# A nanobody against diaminopimelate epimerase

A tyrosine on a helix marks the site where this nanobody meets diaminopimelate epimerase from Spirochaetota. A threonine and a leucine lie one turn further along, and the target's N-terminal strand runs nearby.

Target sequence: MGNLMMKFKVEEIHLASRIGSGTLDVLGTPALIGFMEKTASSYAKTLVSQEKTTVGTKIEMEHLKPSKLDDEIEIEIFPENINDKTMFFKITAYCHSEIVGKASHTRAVIDILKFKEKNNLF

Starting nanobody: DVQLVESGGGLVQPGGSLRLSCAASGRNFSTRILGWFRQAPGKAREFVVAIAPRGKTFDAVSLEGRFTISRDNAKNTVYLQINSLRPEDTAVYYCASLLYVGDNAIYKEEDYGYWGQGTLVTVSS

Predicted complex (target, then binder):
């Protein structure tokens, strides 16, 4: 199966104890979701015209194994459906060549200026 | 998991045209960015053009419209139409699929992880 990927280093700001999502010095689940969305968002942006971007609308993730400070996380995305309104991704995270997380993720394609106007973002 | 096979190379005269094909196997062809690179004898492999799933193209800055990429998602095939061929276009042409995602991805060979074996285009003088 072909894949698209991005790599991340676990830093102190990503630890559950630092985020407040847990008490241990392990990669926080919110940070792992952040890596996953960063990877999907970066790919999705390359697929749309300059006046457009994408926004995440759903992510469902299982965090399967802990990772620690200085570990390298590899995010692998599998775009499943791409059209002019939505994009769907399956996502797998690896650490030391083991699966540490899996997700499904949906992004909506939006016109940047229209979105800012509708939501009063200046 | 993606396998890529180029075809259509050969010997052509200056001013001629060629259409290269890249047959892809594996799932999710219709959602992938695919590109063409080339390597002239004694030179580094260079980016030519890439295409997004719905047809947006990414061109090398200096190619002046002689290289046109297209895709047929039903046939899992990407094409490179080369027009007005010149001796300096002599190279092995490679089809590739994007692997790494990042701000300046697409244009650099190190961001592609799946490569065909290449097809030779020779432009005789």
């Amino acid at each position: 199966m072909g894949n698209l990927m991005m790599k991340f280093k676990v830093e102190e700001i990503h630890l559950a104890s630092r985020i407040g999502s847990g008490t241990l010095d392990v990669l926080g689940t919110p940070a792992l979701i952040g890596f996953m969305e960063k990877t999907a968002s970066s790919y999705a942006k390359t697929l749309v015209s300059q006046e457009k971007t994408t926004v995440g609308t759903k992510i469902e993730m299982e965090h399967l194994k802990p990772s620690k400070l200085d570990d390298e996380i590899e995010i692998e995305i599998f775009p499943e459906n791409i059209n002019d309104k939505t994009m769907f991704f399956k996502i797998t995270a690896y650490c030391h060549s083991e699966i540490v997380g899996k997700a499904s993720h949906t992004r909506a394609v939006i016109d940047i200026l229209k979105f800012k106007e509708k939501n009063n973002l200046f | 998991d993606v396998q890529l096979v180029e075809s259509g190379g050969g010997l052509v005269q200056p001013g001629g045209s060629l259409r290269l094909s890249c047959a892809a196997s594996g799932r999710n062809f219709s959602t992938r960015i695919l590109g063409w690179f080339r390597q002239a004898p004694g030179k580094a492999r260079e980016f030519v053009v890439a295409i997004a799933p719905r047809g947006k193209t990414f061109d090398a800055v200096s190619l002046e419209g002689r290289f046109t990429i297209s895709r047929d998602n039903a046939k899992n095939t990407v094409y490179l139409q080369i027009n007005s061929l010149r001796p300096e276009d002599t190279a092995v042409y490679y089809c590739a699929s994007l692997l790494y995602v990042g701000d300046n991805a697409i244009y650099k060979e190190e961001d592609y992880g799946y490569w065909g074996q290449g097809t030779l285009v020779t432009v005789s003088s």

Numbering is sequential along each chain, with no antibody scheme applied. Initially, the binder's CDR1 loop meets that tyrosine, target Tyr43. CDR2 reaches the end of the helix and the loop around target Ile82, while CDR3 pairs with the backbone of target Met5.

The structures and every change in binding are computed predictions, and none has been checked by measurement. Each step makes one edit to the running best.

## Alanine in place of Val101

Alanine in place of Val101, in CDR3, is predicted to diminish binding sharply. Valine nestles among target Leu4, Met6, Ser42 and Tyr43 while its backbone hydrogen-bonds to Met5. The alanine variant cannot be placed reliably on the target, suggesting that a lone methyl group underfills the space between strand and helix.

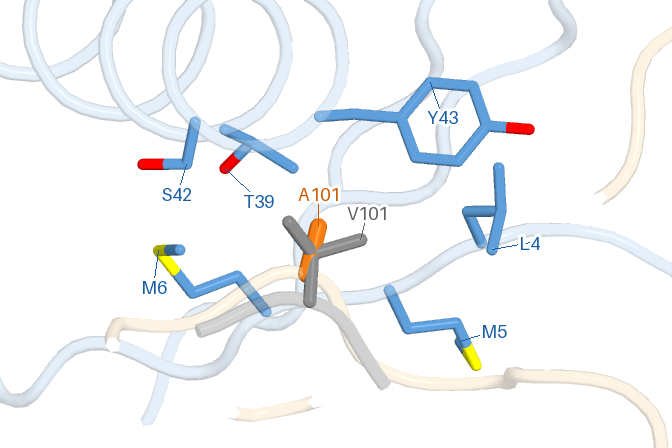
Alanine (orange) in place of Val101 (gray), with target residues including Leu4, Met5 and Tyr43 (blue). The close-ups each come from a single predicted structure, whose polar contacts are dashed; a bond that most other predictions lack is treated as absent in the text.

## Aspartate in place of Asn104

With aspartate in place of Asn104, in CDR3, predicted affinity rises greatly, and this becomes the running best. Neither residue holds a lasting contact with the target. Elsewhere, binder Ile33 shifts from target Leu47 to Thr46, and binder Phe58 joins it there, but these rearrangements do not clearly explain the gain.

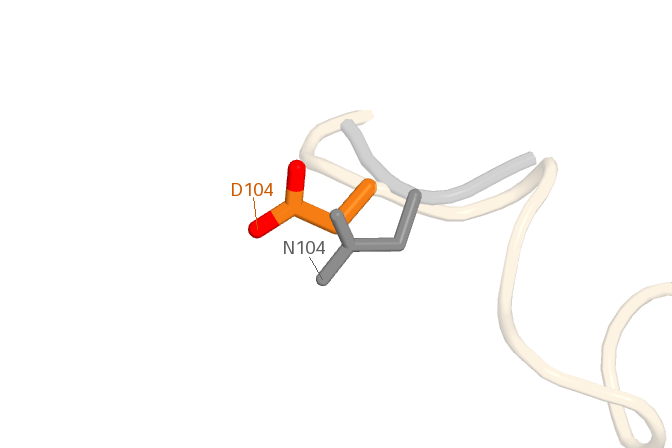
Aspartate in place of Asn104, with no target residue near enough to draw.

## Tyrosine in place of Lys56

Tyrosine in place of Lys56, in CDR2, makes a much poorer predicted binder. Lysine hydrogen-bonds to the backbone of target Val48, just past the helix, and with tyrosine no dependable complex emerges. Exposed carbonyls at a helix end probably suit a flexible, positive side chain better than a bulky ring.

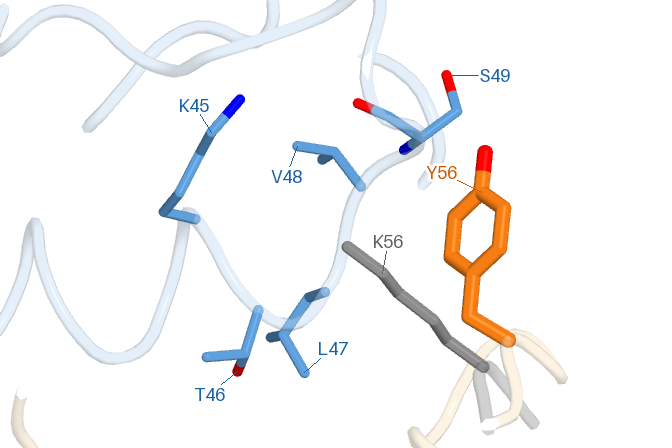
Tyrosine in place of Lys56, beside target Lys45 through Ser49.

## Phenylalanine in place of Arg54

Phenylalanine in place of Arg54, in CDR2, comes out behind in the prediction. Arginine forms a salt bridge with target Asp84, whereas the ring rests against target Leu47, Ile82, Asn83 and Met87. The added nonpolar contact apparently fails to repay the lost charge pairing.

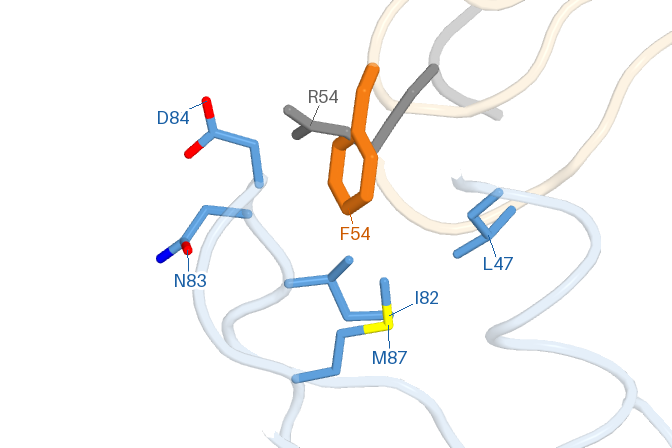
Phenylalanine in place of Arg54, near target Leu47, Ile82, Asp84 and Met87.

## Alanine in place of Ile33

With alanine in place of Ile33, in CDR1, predicted affinity falls steeply. Isoleucine lies across target Tyr43 and Thr46, and trimming it leaves the binder's position uncertain. Its branched hydrocarbon probably supplies the bulk needed to cover this face of the helix.

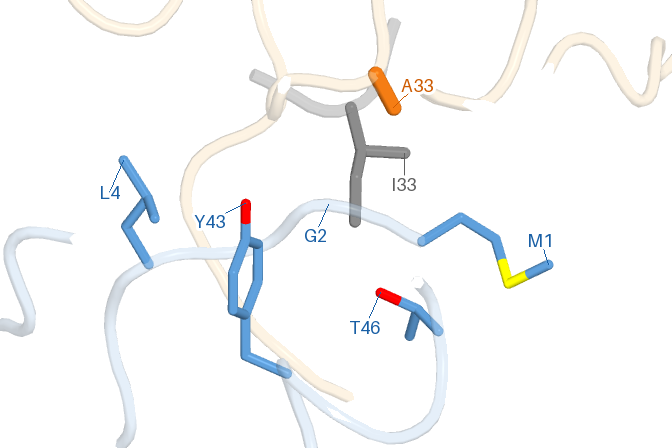
Alanine in place of Ile33, near target Leu4, Tyr43 and Thr46.

## Serine in place of Ile106

Serine in place of Ile106, in CDR3, is predicted to diminish binding greatly. Isoleucine leans on target Thr46, while the small, polar serine keeps no consistent contact. A salt bridge appears between binder Asp103 and target Lys38, but it seems a poor substitute for nonpolar cover over the threonine.

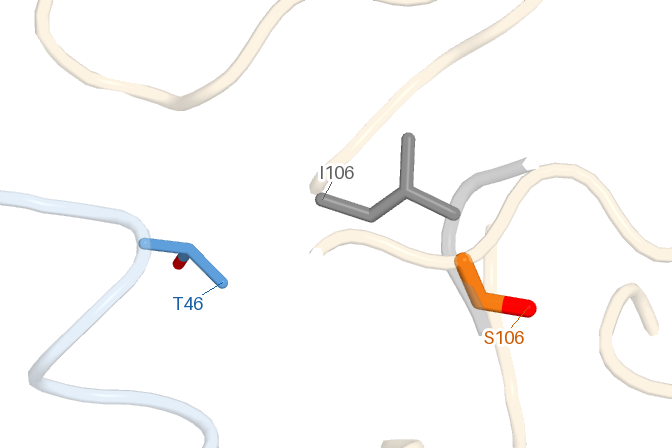
Serine in place of Ile106, beside target Thr46.

## Isoleucine in place of Pro53

Isoleucine in place of Pro53, in CDR2, comes out far behind in the prediction. Proline touches target Tyr43 and Leu47, whereas isoleucine meets Leu47 and Ile82. Binder Thr31 loses its backbone hydrogen bond to target Tyr43, and binder Ile33 leaves target Thr46, as though the larger side chain displaces CDR1.

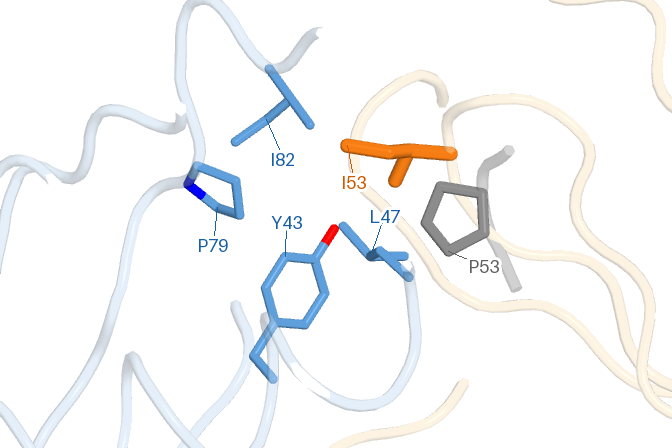
Isoleucine in place of Pro53, among target Tyr43, Leu47, Pro79 and Ile82.

## Glutamine in place of Ala52

Glutamine in place of Ala52, in CDR2, gives a far poorer predicted binder. Both residues touch target Thr46, but binder Phe58 now loses that threonine, and binder Pro53 and Thr31 part from target Tyr43 and Pro79, respectively. The longer, polar side chain may crowd a close-fitting surface.

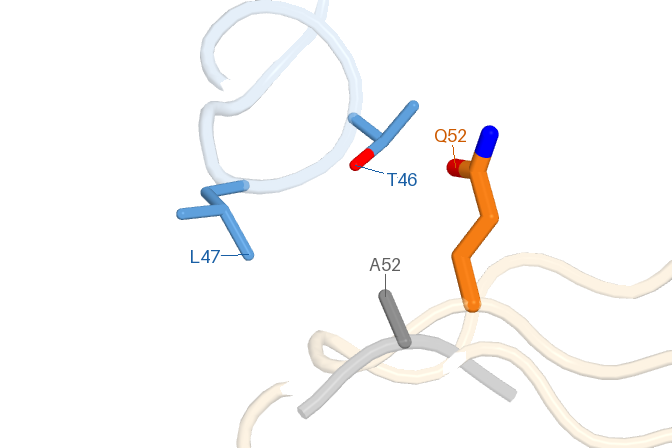
Glutamine in place of Ala52, beside target Thr46 and Leu47.

## Alanine in place of Pro53

Alanine in place of Pro53 is predicted to boost binding, and it joins Asp104 in the running best. Alanine only grazes target Tyr43 and Leu47, which proline contacts more fully, so added contact is no explanation. Taken with the isoleucine result, this suggests that a small residue lets its neighbours settle.

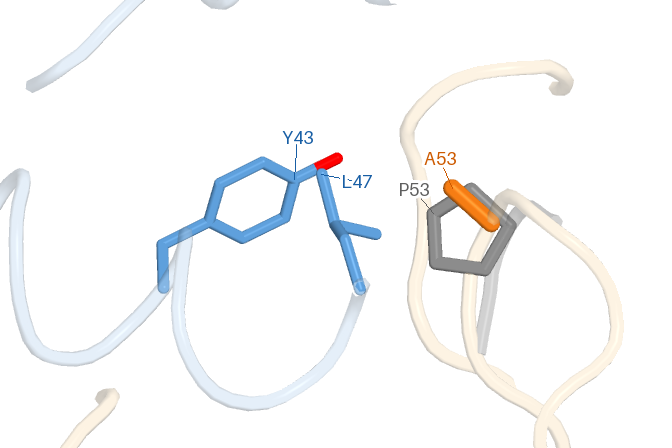
Alanine in place of Pro53, beside target Tyr43 and Leu47.

## Phenylalanine in place of Leu98

With phenylalanine in place of Leu98, in CDR3, predicted affinity falls sharply. Leucine merely brushes target Asn3 and Leu4, yet the variant has no trustworthy placement. The ring may disturb the adjoining stretch of CDR3 that pairs with the target strand, although the contacts do not establish this.

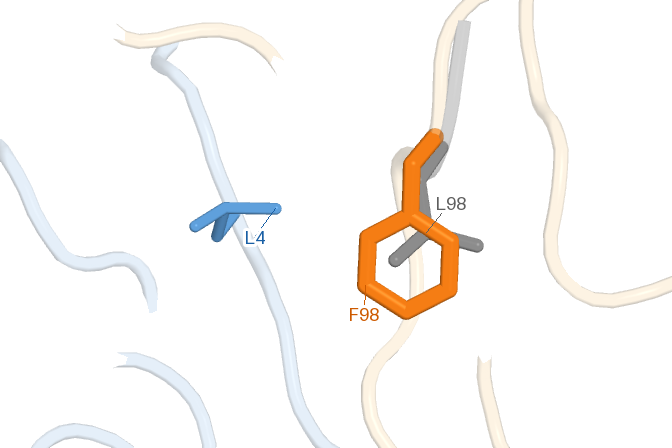
Phenylalanine in place of Leu98, near target Leu4.

## Lysine in place of Tyr114

Lysine in place of Tyr114, in CDR3, leaves predicted binding about level and is not kept. Tyrosine skims target Met1 and Asn3, while lysine lies against Met1, and binder Val101 loses touch with target Tyr43. The target's N-terminal tip may be pliable enough to accept either side chain.

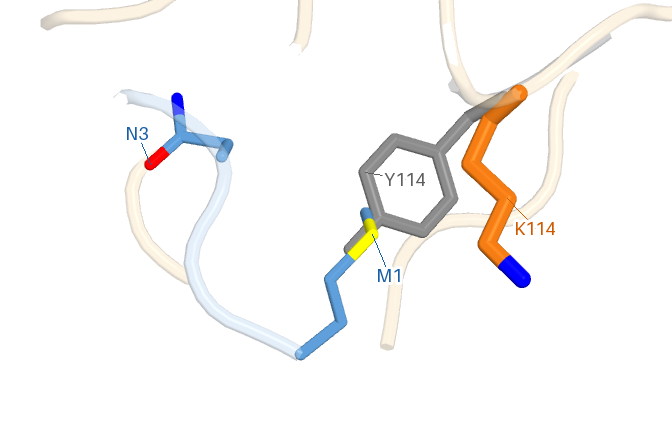
Lysine in place of Tyr114, near target Met1 and Asn3.

## Asparagine in place of Asp111

Asparagine in place of Asp111, in CDR3, comes out ahead in the prediction and is carried forward with Ala53 and Asp104. Neither side chain engages the target consistently, and binder Val101 slips away from target Tyr43. The edit removes a negative charge, but the contacts leave the improvement unexplained.

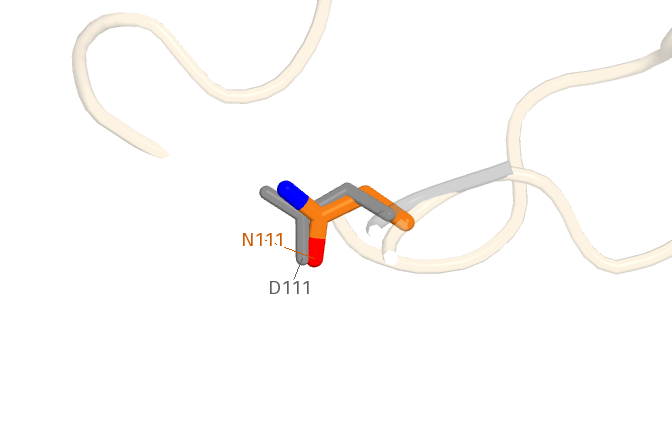
Asparagine in place of Asp111, with no target residue within drawing range.

## Threonine in place of Leu99

With threonine in place of Leu99, in CDR3, predicted affinity hardly moves, so leucine stays. Both residues touch target Met5 and pair with its backbone, an interaction that needs no particular side-chain atoms. Binder Val101 meanwhile trades target Leu4 and Ser42 for Tyr43.

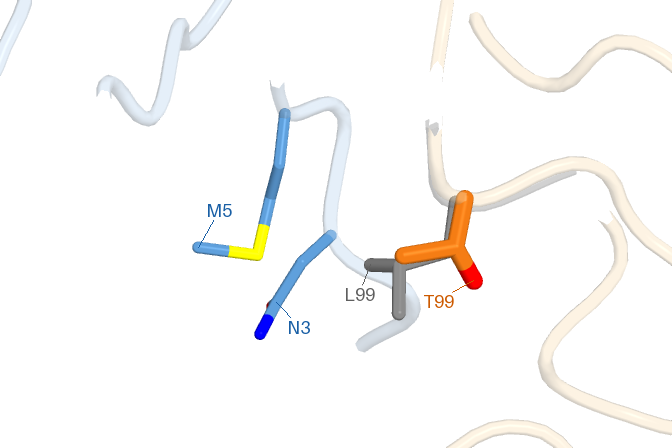
Threonine in place of Leu99, beside target Asn3 and Met5.

## Lysine in place of Leu99

Lysine in place of Leu99 roughly ties in the prediction and is set aside. It preserves both the contact and the backbone hydrogen bond with target Met5. Since nonpolar, polar and charged residues fare alike, this position probably contributes mainly through its backbone.

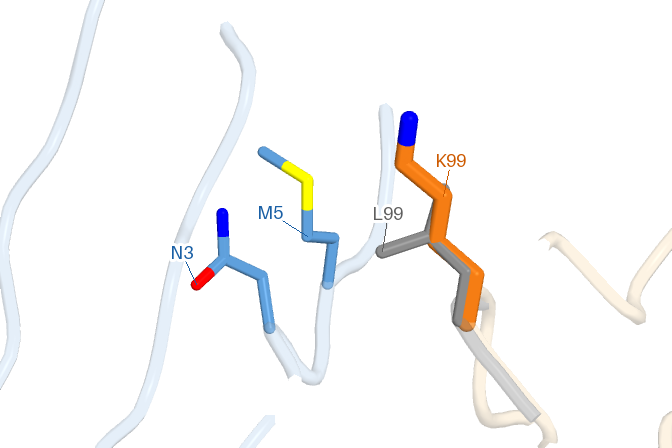
Lysine in place of Leu99, beside target Asn3 and Met5.

## Tryptophan in place of Arg54

Tryptophan in place of Arg54, in CDR2, makes a much poorer predicted binder. The indole spreads over target Leu47, Ile82, Asn83, Asp84 and Met87, but forfeits arginine's salt bridge to Asp84 and hydrogen bond to the Ile82 backbone. As with phenylalanine, aromatic surface appears to be worth less here than polar pairing.

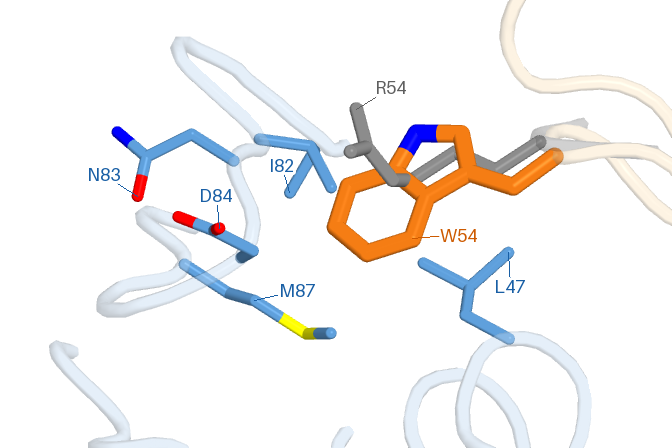
Tryptophan in place of Arg54, near target Leu47, Ile82, Asp84 and Met87.

## Isoleucine in place of Arg27

Isoleucine in place of Arg27, in CDR1, has little effect on predicted binding and is not retained. Neither residue maintains contact with the target, which may explain why the charge is dispensable. Binder Arg32 picks up a contact with target Asn3, without evident benefit.

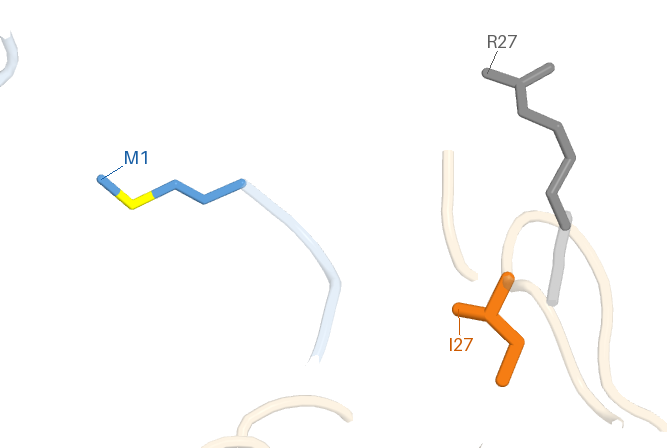
Isoleucine in place of Arg27, near target Met1.

## Methionine in place of Arg32

With methionine in place of Arg32, in CDR1, predicted affinity is essentially unchanged, and the running best stands. Arginine touches target Gly2 and hydrogen-bonds to its backbone, whereas methionine finds no lasting partner. A bond so near the chain's end, probably in competition with water, may add little.

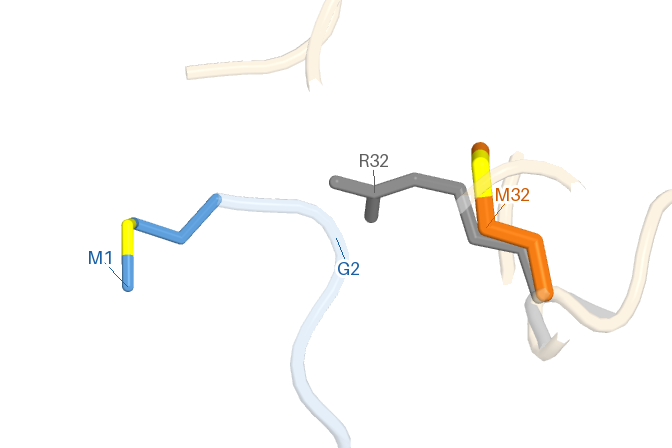
Methionine in place of Arg32, near target Met1 and Gly2.

## The resulting design

The overall best carries alanine in place of Pro53, aspartate in place of Asn104 and asparagine in place of Asp111. It is a far better predicted binder than the starting nanobody, with a confidently modelled interface, although none of the new residues makes substantial contact with the target.

Final nanobody: DVQLVESGGGLVQPGGSLRLSCAASGRNFSTRILGWFRQAPGKAREFVVAIAARGKTFDAVSLEGRFTISRDNAKNTVYLQINSLRPEDTAVYYCASLLYVGDDAIYKEENYGYWGQGTLVTVSS

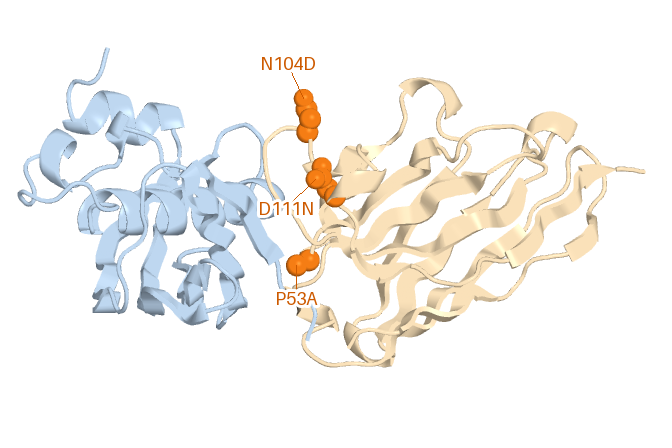
The final complex, with the target pale blue, the binder pale orange and the changed side chains as orange spheres.

## What this target wants from a binder

Along the target's strand and helix, the predictions favor backbone pairing supported by branched, nonpolar side chains. Binder positions 99 and 101 hydrogen-bond to target Met5, binder Val101 fits between strand and helix, and binder Ile33 and Ile106 appear to cover the helix around target Tyr43 and Thr46, though the Ile106 contact does not persist in the final model.

In CDR2, they favor long, positive side chains at binder Arg54, facing target Asp84, and binder Lys56, facing the backbone of target Val48. Alanine is the best of the residues tried at binder positions 52 and 53. In CDR3, Asp104 and Asn111 are preferred for reasons the contacts do not reveal.

Binder positions 27, 32, 99 and 114 tolerate the replacements tried. The predictions argue against aromatic rings at 54, 56 and 98, extra bulk at 52 and 53, and shortened side chains at 33, 101 and 106.